The starting design is an 82-residue helical minibinder that lies against a DUF3597 domain-containing protein from Pseudomonas. All structures and outcomes described here are computed predictions, plausible but not confirmed by measurement.

Target sequence: MSILSTILEKLGIGSASATPQAAPEPSAVPPTGSTASSTGTPAGAPAAPSADQVTAKLESLSQAHPELKPQNSIVDLLKALGLDSSFEHRKELAKEVGIDPYEGSAEQNLELHKAVLQKASQ

Starting design: SLRIRRAFEKYAQKFRQMYGSEIYNELSAVYEANPGDVKAMLGGIRRVVKKYQKKSTPPEAKYMDKIYNAMRRRLLLVAANN

In binder helix 1, Q17 rests against target A106 and L110 and hydrogen bonds with target N72 and N109. Binder K14 pairs with target E107, R16 leans on target K69, and the Y19 backbone bonds to target K79. In helix 2, S21 hydrogen bonds to target D76, and E22 pairs with target K79. Binder T57, in a loop, and E60, in helix 4, both meet target F87. E60 also forms a salt bridge with target R90, while nearby Y63 contacts target S105, A106 and E107.

Each round alters the parent sequence, meaning the best design so far.

## Round 1: position 60

Changing E to R at position 60 gives a poorer predicted binder. Glutamate pairs with target R90, whereas the arginine variant cannot be placed reliably on the target. Repulsion between two positive side chains is a likely cause.

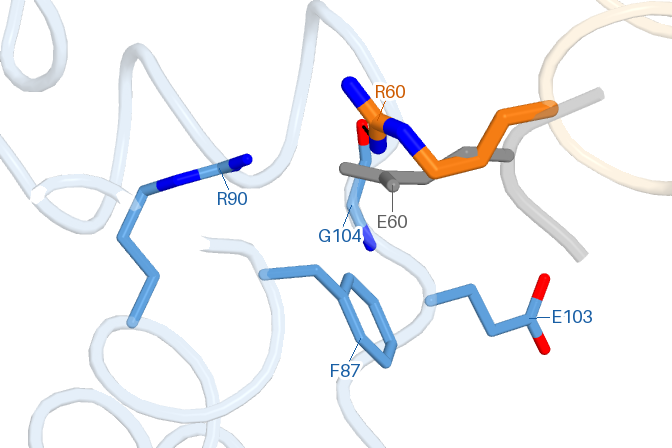
E to R at position 60 near target F87, R90, E103 and G104, with the old side chain gray, the new one orange and target residues blue. Dashes in these pictures mark polar contacts in a single prediction; the discussion ignores those that don't recur across predictions.

## Round 2: positions 59 and 63

Together, P to H at position 59 and Y to N at position 63 leave predicted binding about the same. In helix 4, H59 gains a hydrogen bond to the target E103 backbone, while N63 gives up tyrosine's contacts with target S105, A106 and E107. Gains and losses may cancel, and neither change is kept.

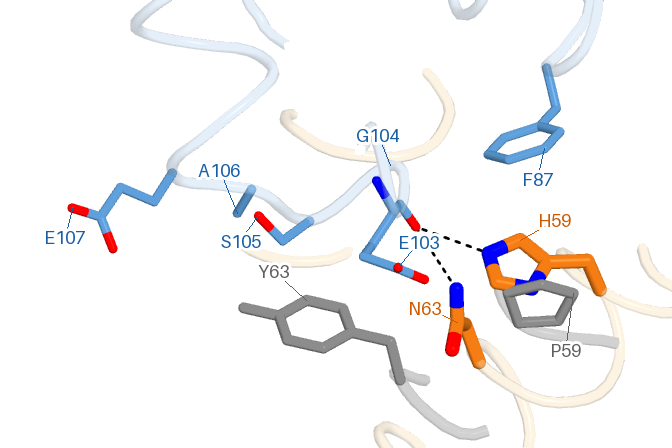
P to H at position 59 and Y to N at position 63, with target F87 and E103 through E107.

## Round 3: positions 14 and 19

With K to Q at position 14 and Y to A at position 19, the design is predicted to bind better. Q14 stays against target A106 but lacks the salt bridge to target E107, and A19 only grazes target V75 and K79. Binder E22 loses its salt bridge, and binder Y63 shifts its hydrogen bond from target E107 to E103. These contacts do not clearly explain the gain, and neither change can be credited alone. Both enter the parent sequence.

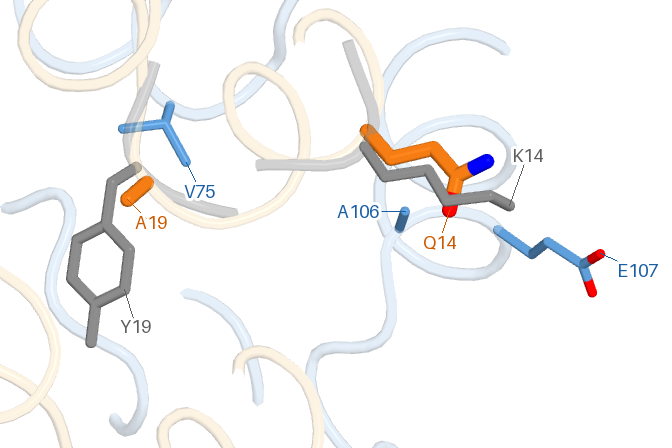
K to Q at position 14 and Y to A at position 19, with target V75, A106 and E107.

## Round 4: position 50

K to R at position 50 is computed to be neutral and is not kept. Neither side chain reaches the target consistently from helix 3, although binder Y63 loses its contacts with target E103.

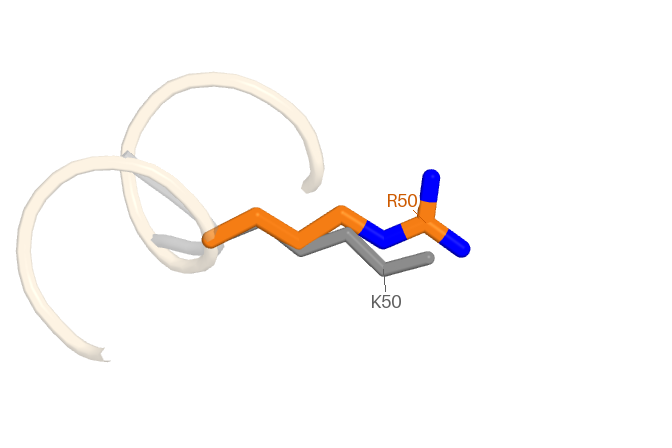
K to R at position 50, with no target residue close enough to draw.

## Round 5: position 60

E to K at position 60 is computed to be strongly unfavorable. Lysine puts a positive charge where glutamate complements target R90, which probably explains why no dependable binding arrangement emerges.

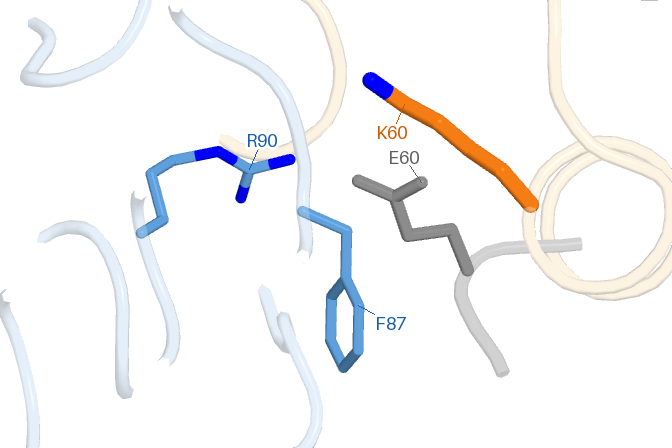
E to K at position 60, beside target F87 and R90.

## Round 6: positions 16 and 60

Combining R to K at position 16 with E to H at position 60 yields a much poorer predicted binder. In the parent sequence these positions meet target K69 and R90 respectively, but the variant's placement is uncertain. Histidine's lack of negative charge is the likelier cause, though this round does not separate the changes.

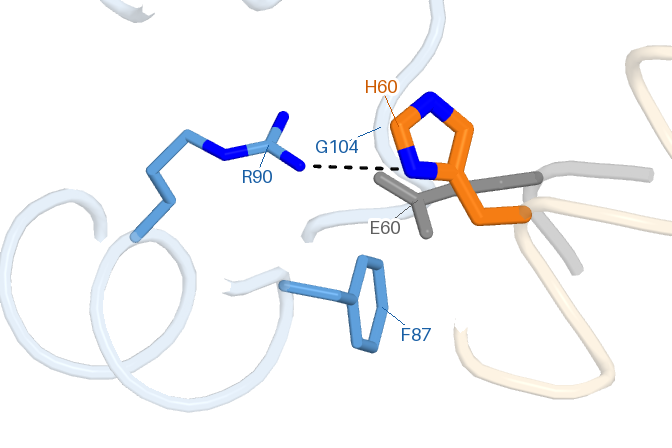
E to H at position 60, with target F87, R90 and G104.

## Round 7: position 61

After A to R at position 61, the design is predicted to bind far better. Neither residue holds a lasting contact with the target, although neighboring E60 now also touches target G104. Arginine might influence how helix 4 sits, but the contacts do not account for so large a gain. R61 joins the parent sequence.

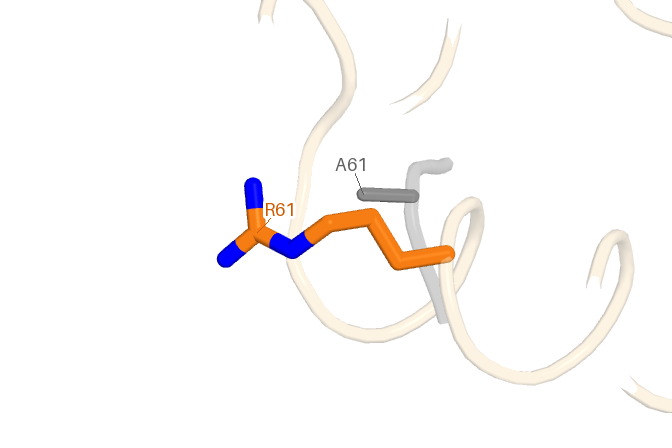
A to R at position 61, with no target residue near enough to show.

## Round 8: position 21

S to N at position 21 is computed to be unfavorable. Asparagine keeps the backbone hydrogen bond to target D76 but loses serine's side-chain bond, reaching instead to target K69 and the E67 backbone. Binder R16 loses contact with target K69 and S73, so the amide may be displacing a neighbor.

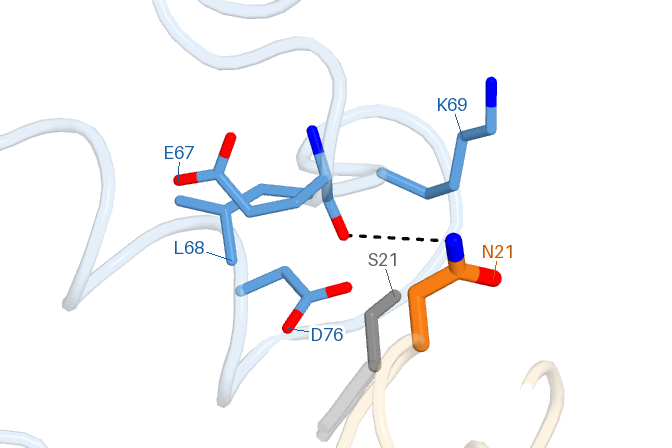
S to N at position 21, among target E67, L68, K69 and D76.

## Round 9: position 63

Y to H at position 63 makes a better predicted binder and is carried forward. Histidine preserves the hydrogen bond to target E103 and the contact with target S105, but no longer presses against E103. The smaller ring may supply that bond with a more comfortable fit against this target loop.

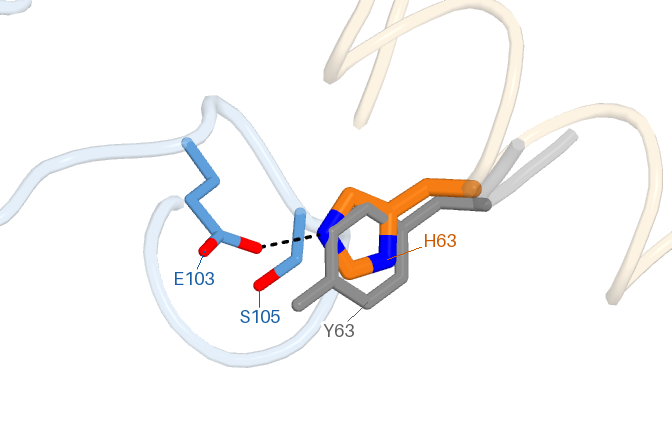
Y to H at position 63, with target E103 and S105.

## Round 10: position 17

Predicted binding is essentially unchanged by Q to H at position 17. Histidine reproduces glutamine's hydrogen bonds to target N72 and N109 and its fit against target A106 and L110. New backbone bonds from binder R16 and M18 bring no evident benefit, and Q17 stays.

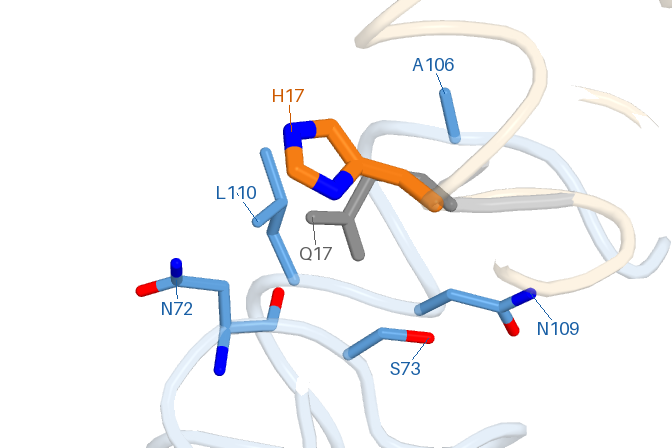
Q to H at position 17, with target N72, S73, A106, N109 and L110.

## Round 11: position 59

P to Y at position 59 gives a comparable predicted binder. Both residues lie against target E103, and the aromatic ring finds no additional partner. The parent sequence keeps proline.

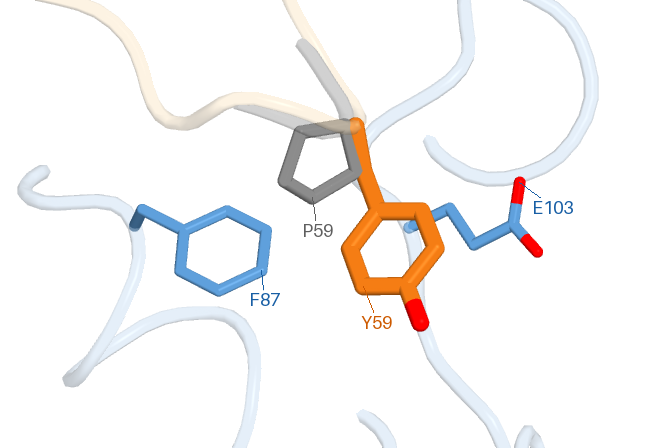
P to Y at position 59, near target F87 and E103.

## Round 12: position 21

S to D at position 21 is computed to be neutral and is not adopted. Aspartate retains the backbone bond to target D76 and turns its side chain toward target N72 and K69. The new hydrogen bond to N72 may offset the lost serine bond and the like charge of nearby D76.

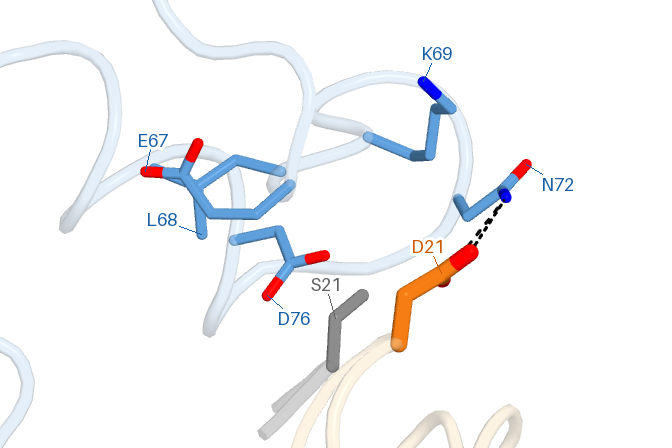
S to D at position 21, with target E67, L68, K69, N72 and D76.

## Round 13: position 57

With T to F at position 57, the design is predicted to bind worse. Phenylalanine still meets target F87 and also reaches target E88. A bulky nonpolar ring may suit this loop position poorly beside an acidic residue, though the contacts alone do not explain the decline.

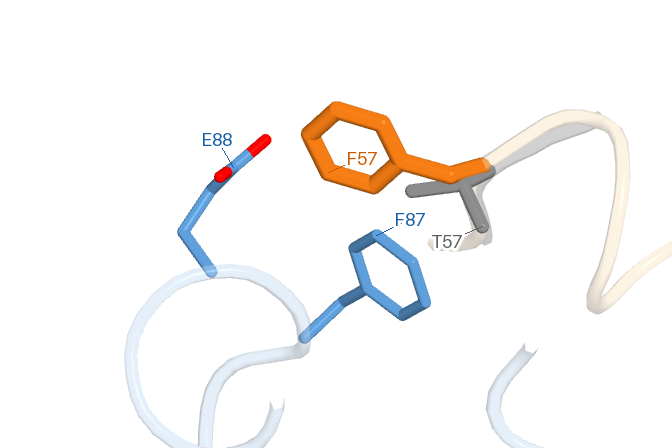
T to F at position 57, beside target F87 and E88.

## Round 14: position 17

Q to L at position 17 makes little difference to predicted binding and is not kept. Leucine loses the hydrogen bond to the target N72 backbone but still covers target A106 and L110 and bonds through its backbone to target N109. Filling this spot may matter more than polarity, although a new bond from the binder R16 backbone to target S73 could compensate.

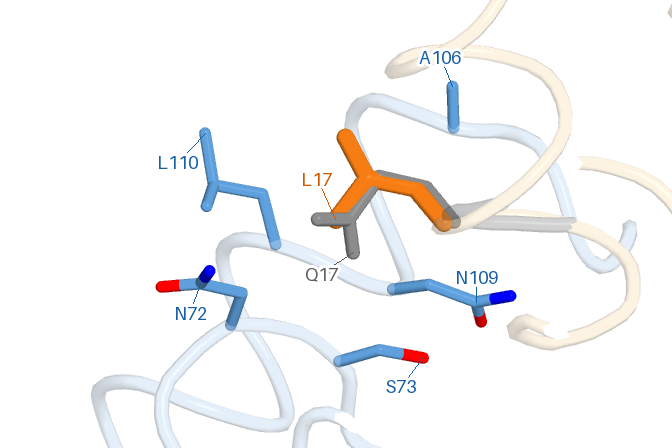
Q to L at position 17, with target N72, S73, A106, N109 and L110.

## Round 15: position 60

E to I at position 60 produces a far poorer predicted binder. Isoleucine maintains contact with target F87 and G104 but cannot form the salt bridge to target R90, and binder contacts around target E103 rearrange. This suggests that nonpolar contact cannot substitute for the charge pair.

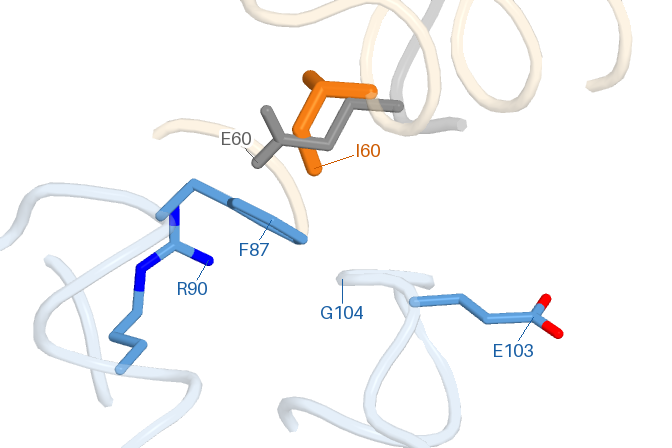
E to I at position 60, with target F87, R90, E103 and G104.

## Round 16: positions 22 and 60

The pairing of E to D at position 22 with E to R at position 60 is computed to be highly unfavorable. No trustworthy placement results. Binder E22 only brushes target K79 in the parent sequence, so charge reversal opposite target R90 is the more plausible cause, though D22 may contribute.

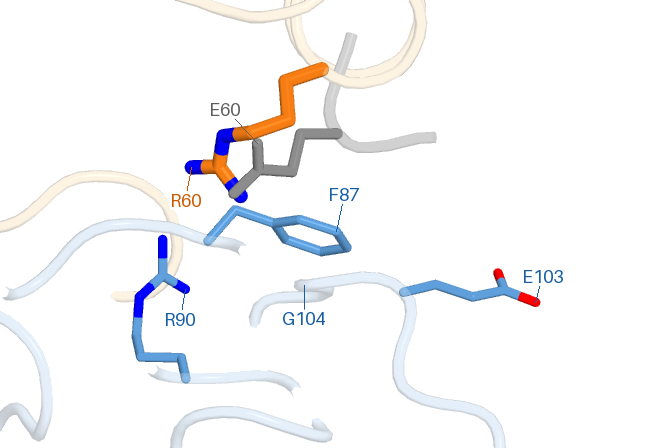
E to R at position 60, with target F87, R90, E103 and G104.

## Round 17: position 22

With E to R at position 22, the design is predicted to bind about as well as the parent sequence, which stands. The marginal contact with target K79 disappears, suggesting that this helix 2 position now contributes little.

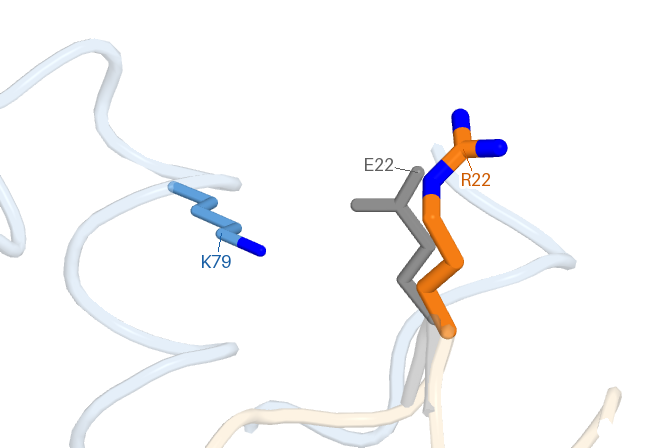
E to R at position 22, near target K79.

## Round 18: positions 19 and 60

A design carrying A to L at position 19 and E to L at position 60 is predicted to bind much worse. L19, like alanine, scarcely reaches target V75 and K79. L60 keeps contact with target G104 but loses both F87 and the R90 salt bridge, which probably dominates the result.

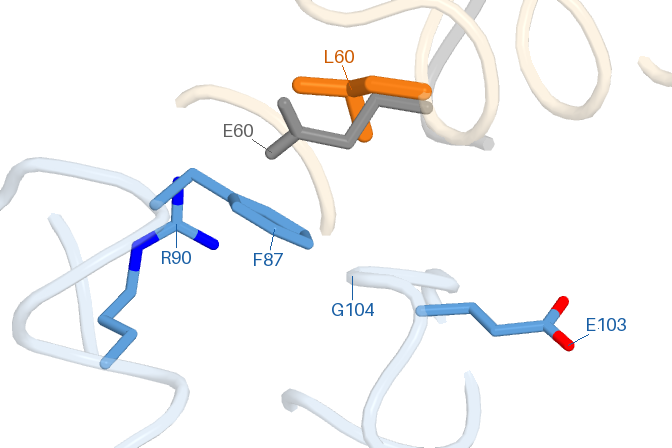
E to L at position 60, with target F87, R90, E103 and G104.

## Round 19: position 16

R to K at position 16 is computed to be neutral and is not retained. Lysine remains against target K69 and trades contact with target S73 for a hydrogen bond to target N72. This tolerance, albeit in a later parent sequence, points to H60 as the liability in round 6.

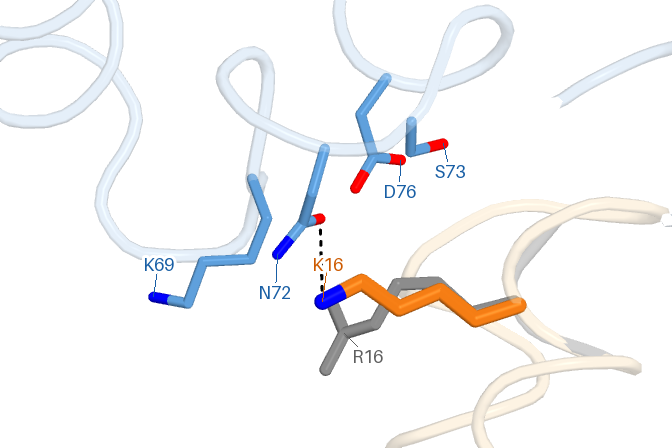
R to K at position 16, with target K69, N72, S73 and D76.

## The final design

The best design comes from round 9 and is a far better predicted binder than the start. It carries K to Q at position 14, Y to A at position 19, A to R at position 61 and Y to H at position 63.

Final sequence: SLRIRRAFEKYAQQFRQMAGSEIYNELSAVYEANPGDVKAMLGGIRRVVKKYQKKSTPPERKHMDKIYNAMRRRLLLVAANN

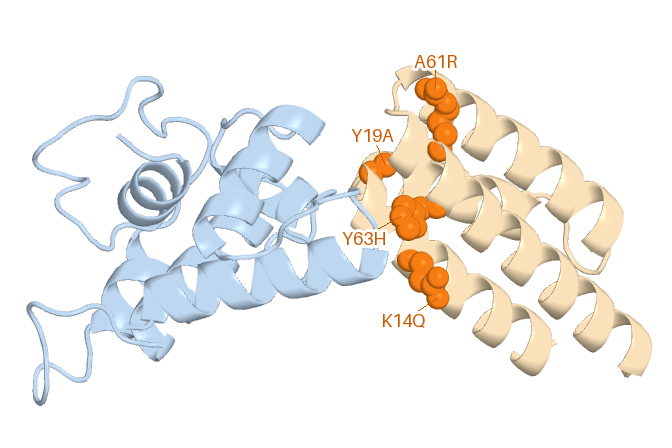
The final complex, with the target pale blue, the binder pale orange and side chains that differ from the start as orange spheres.

## What the target favors

The predictions most clearly favor glutamate at binder position 60, paired with target R90 and resting against F87 and G104. Around it, they favor histidine at 63 to bond with target E103, threonine over phenylalanine at 57, and arginine at 61, whose benefit appears indirect. Position 59 accepts proline or tyrosine.

Across the rest of the interface, position 17 suits a side chain that covers target A106 and L110, whether glutamine, histidine or leucine, alongside the untested binder M18 on target S105 and A106. Position 16 accepts arginine or lysine against target K69. At 21, near target D76, serine or aspartate is preferred to asparagine. Q14 and A19 are favored as a pair.

Above all, the predictions argue against positive, neutral or nonpolar replacements for E60, since every variant tried without that glutamate is a poorer predicted binder.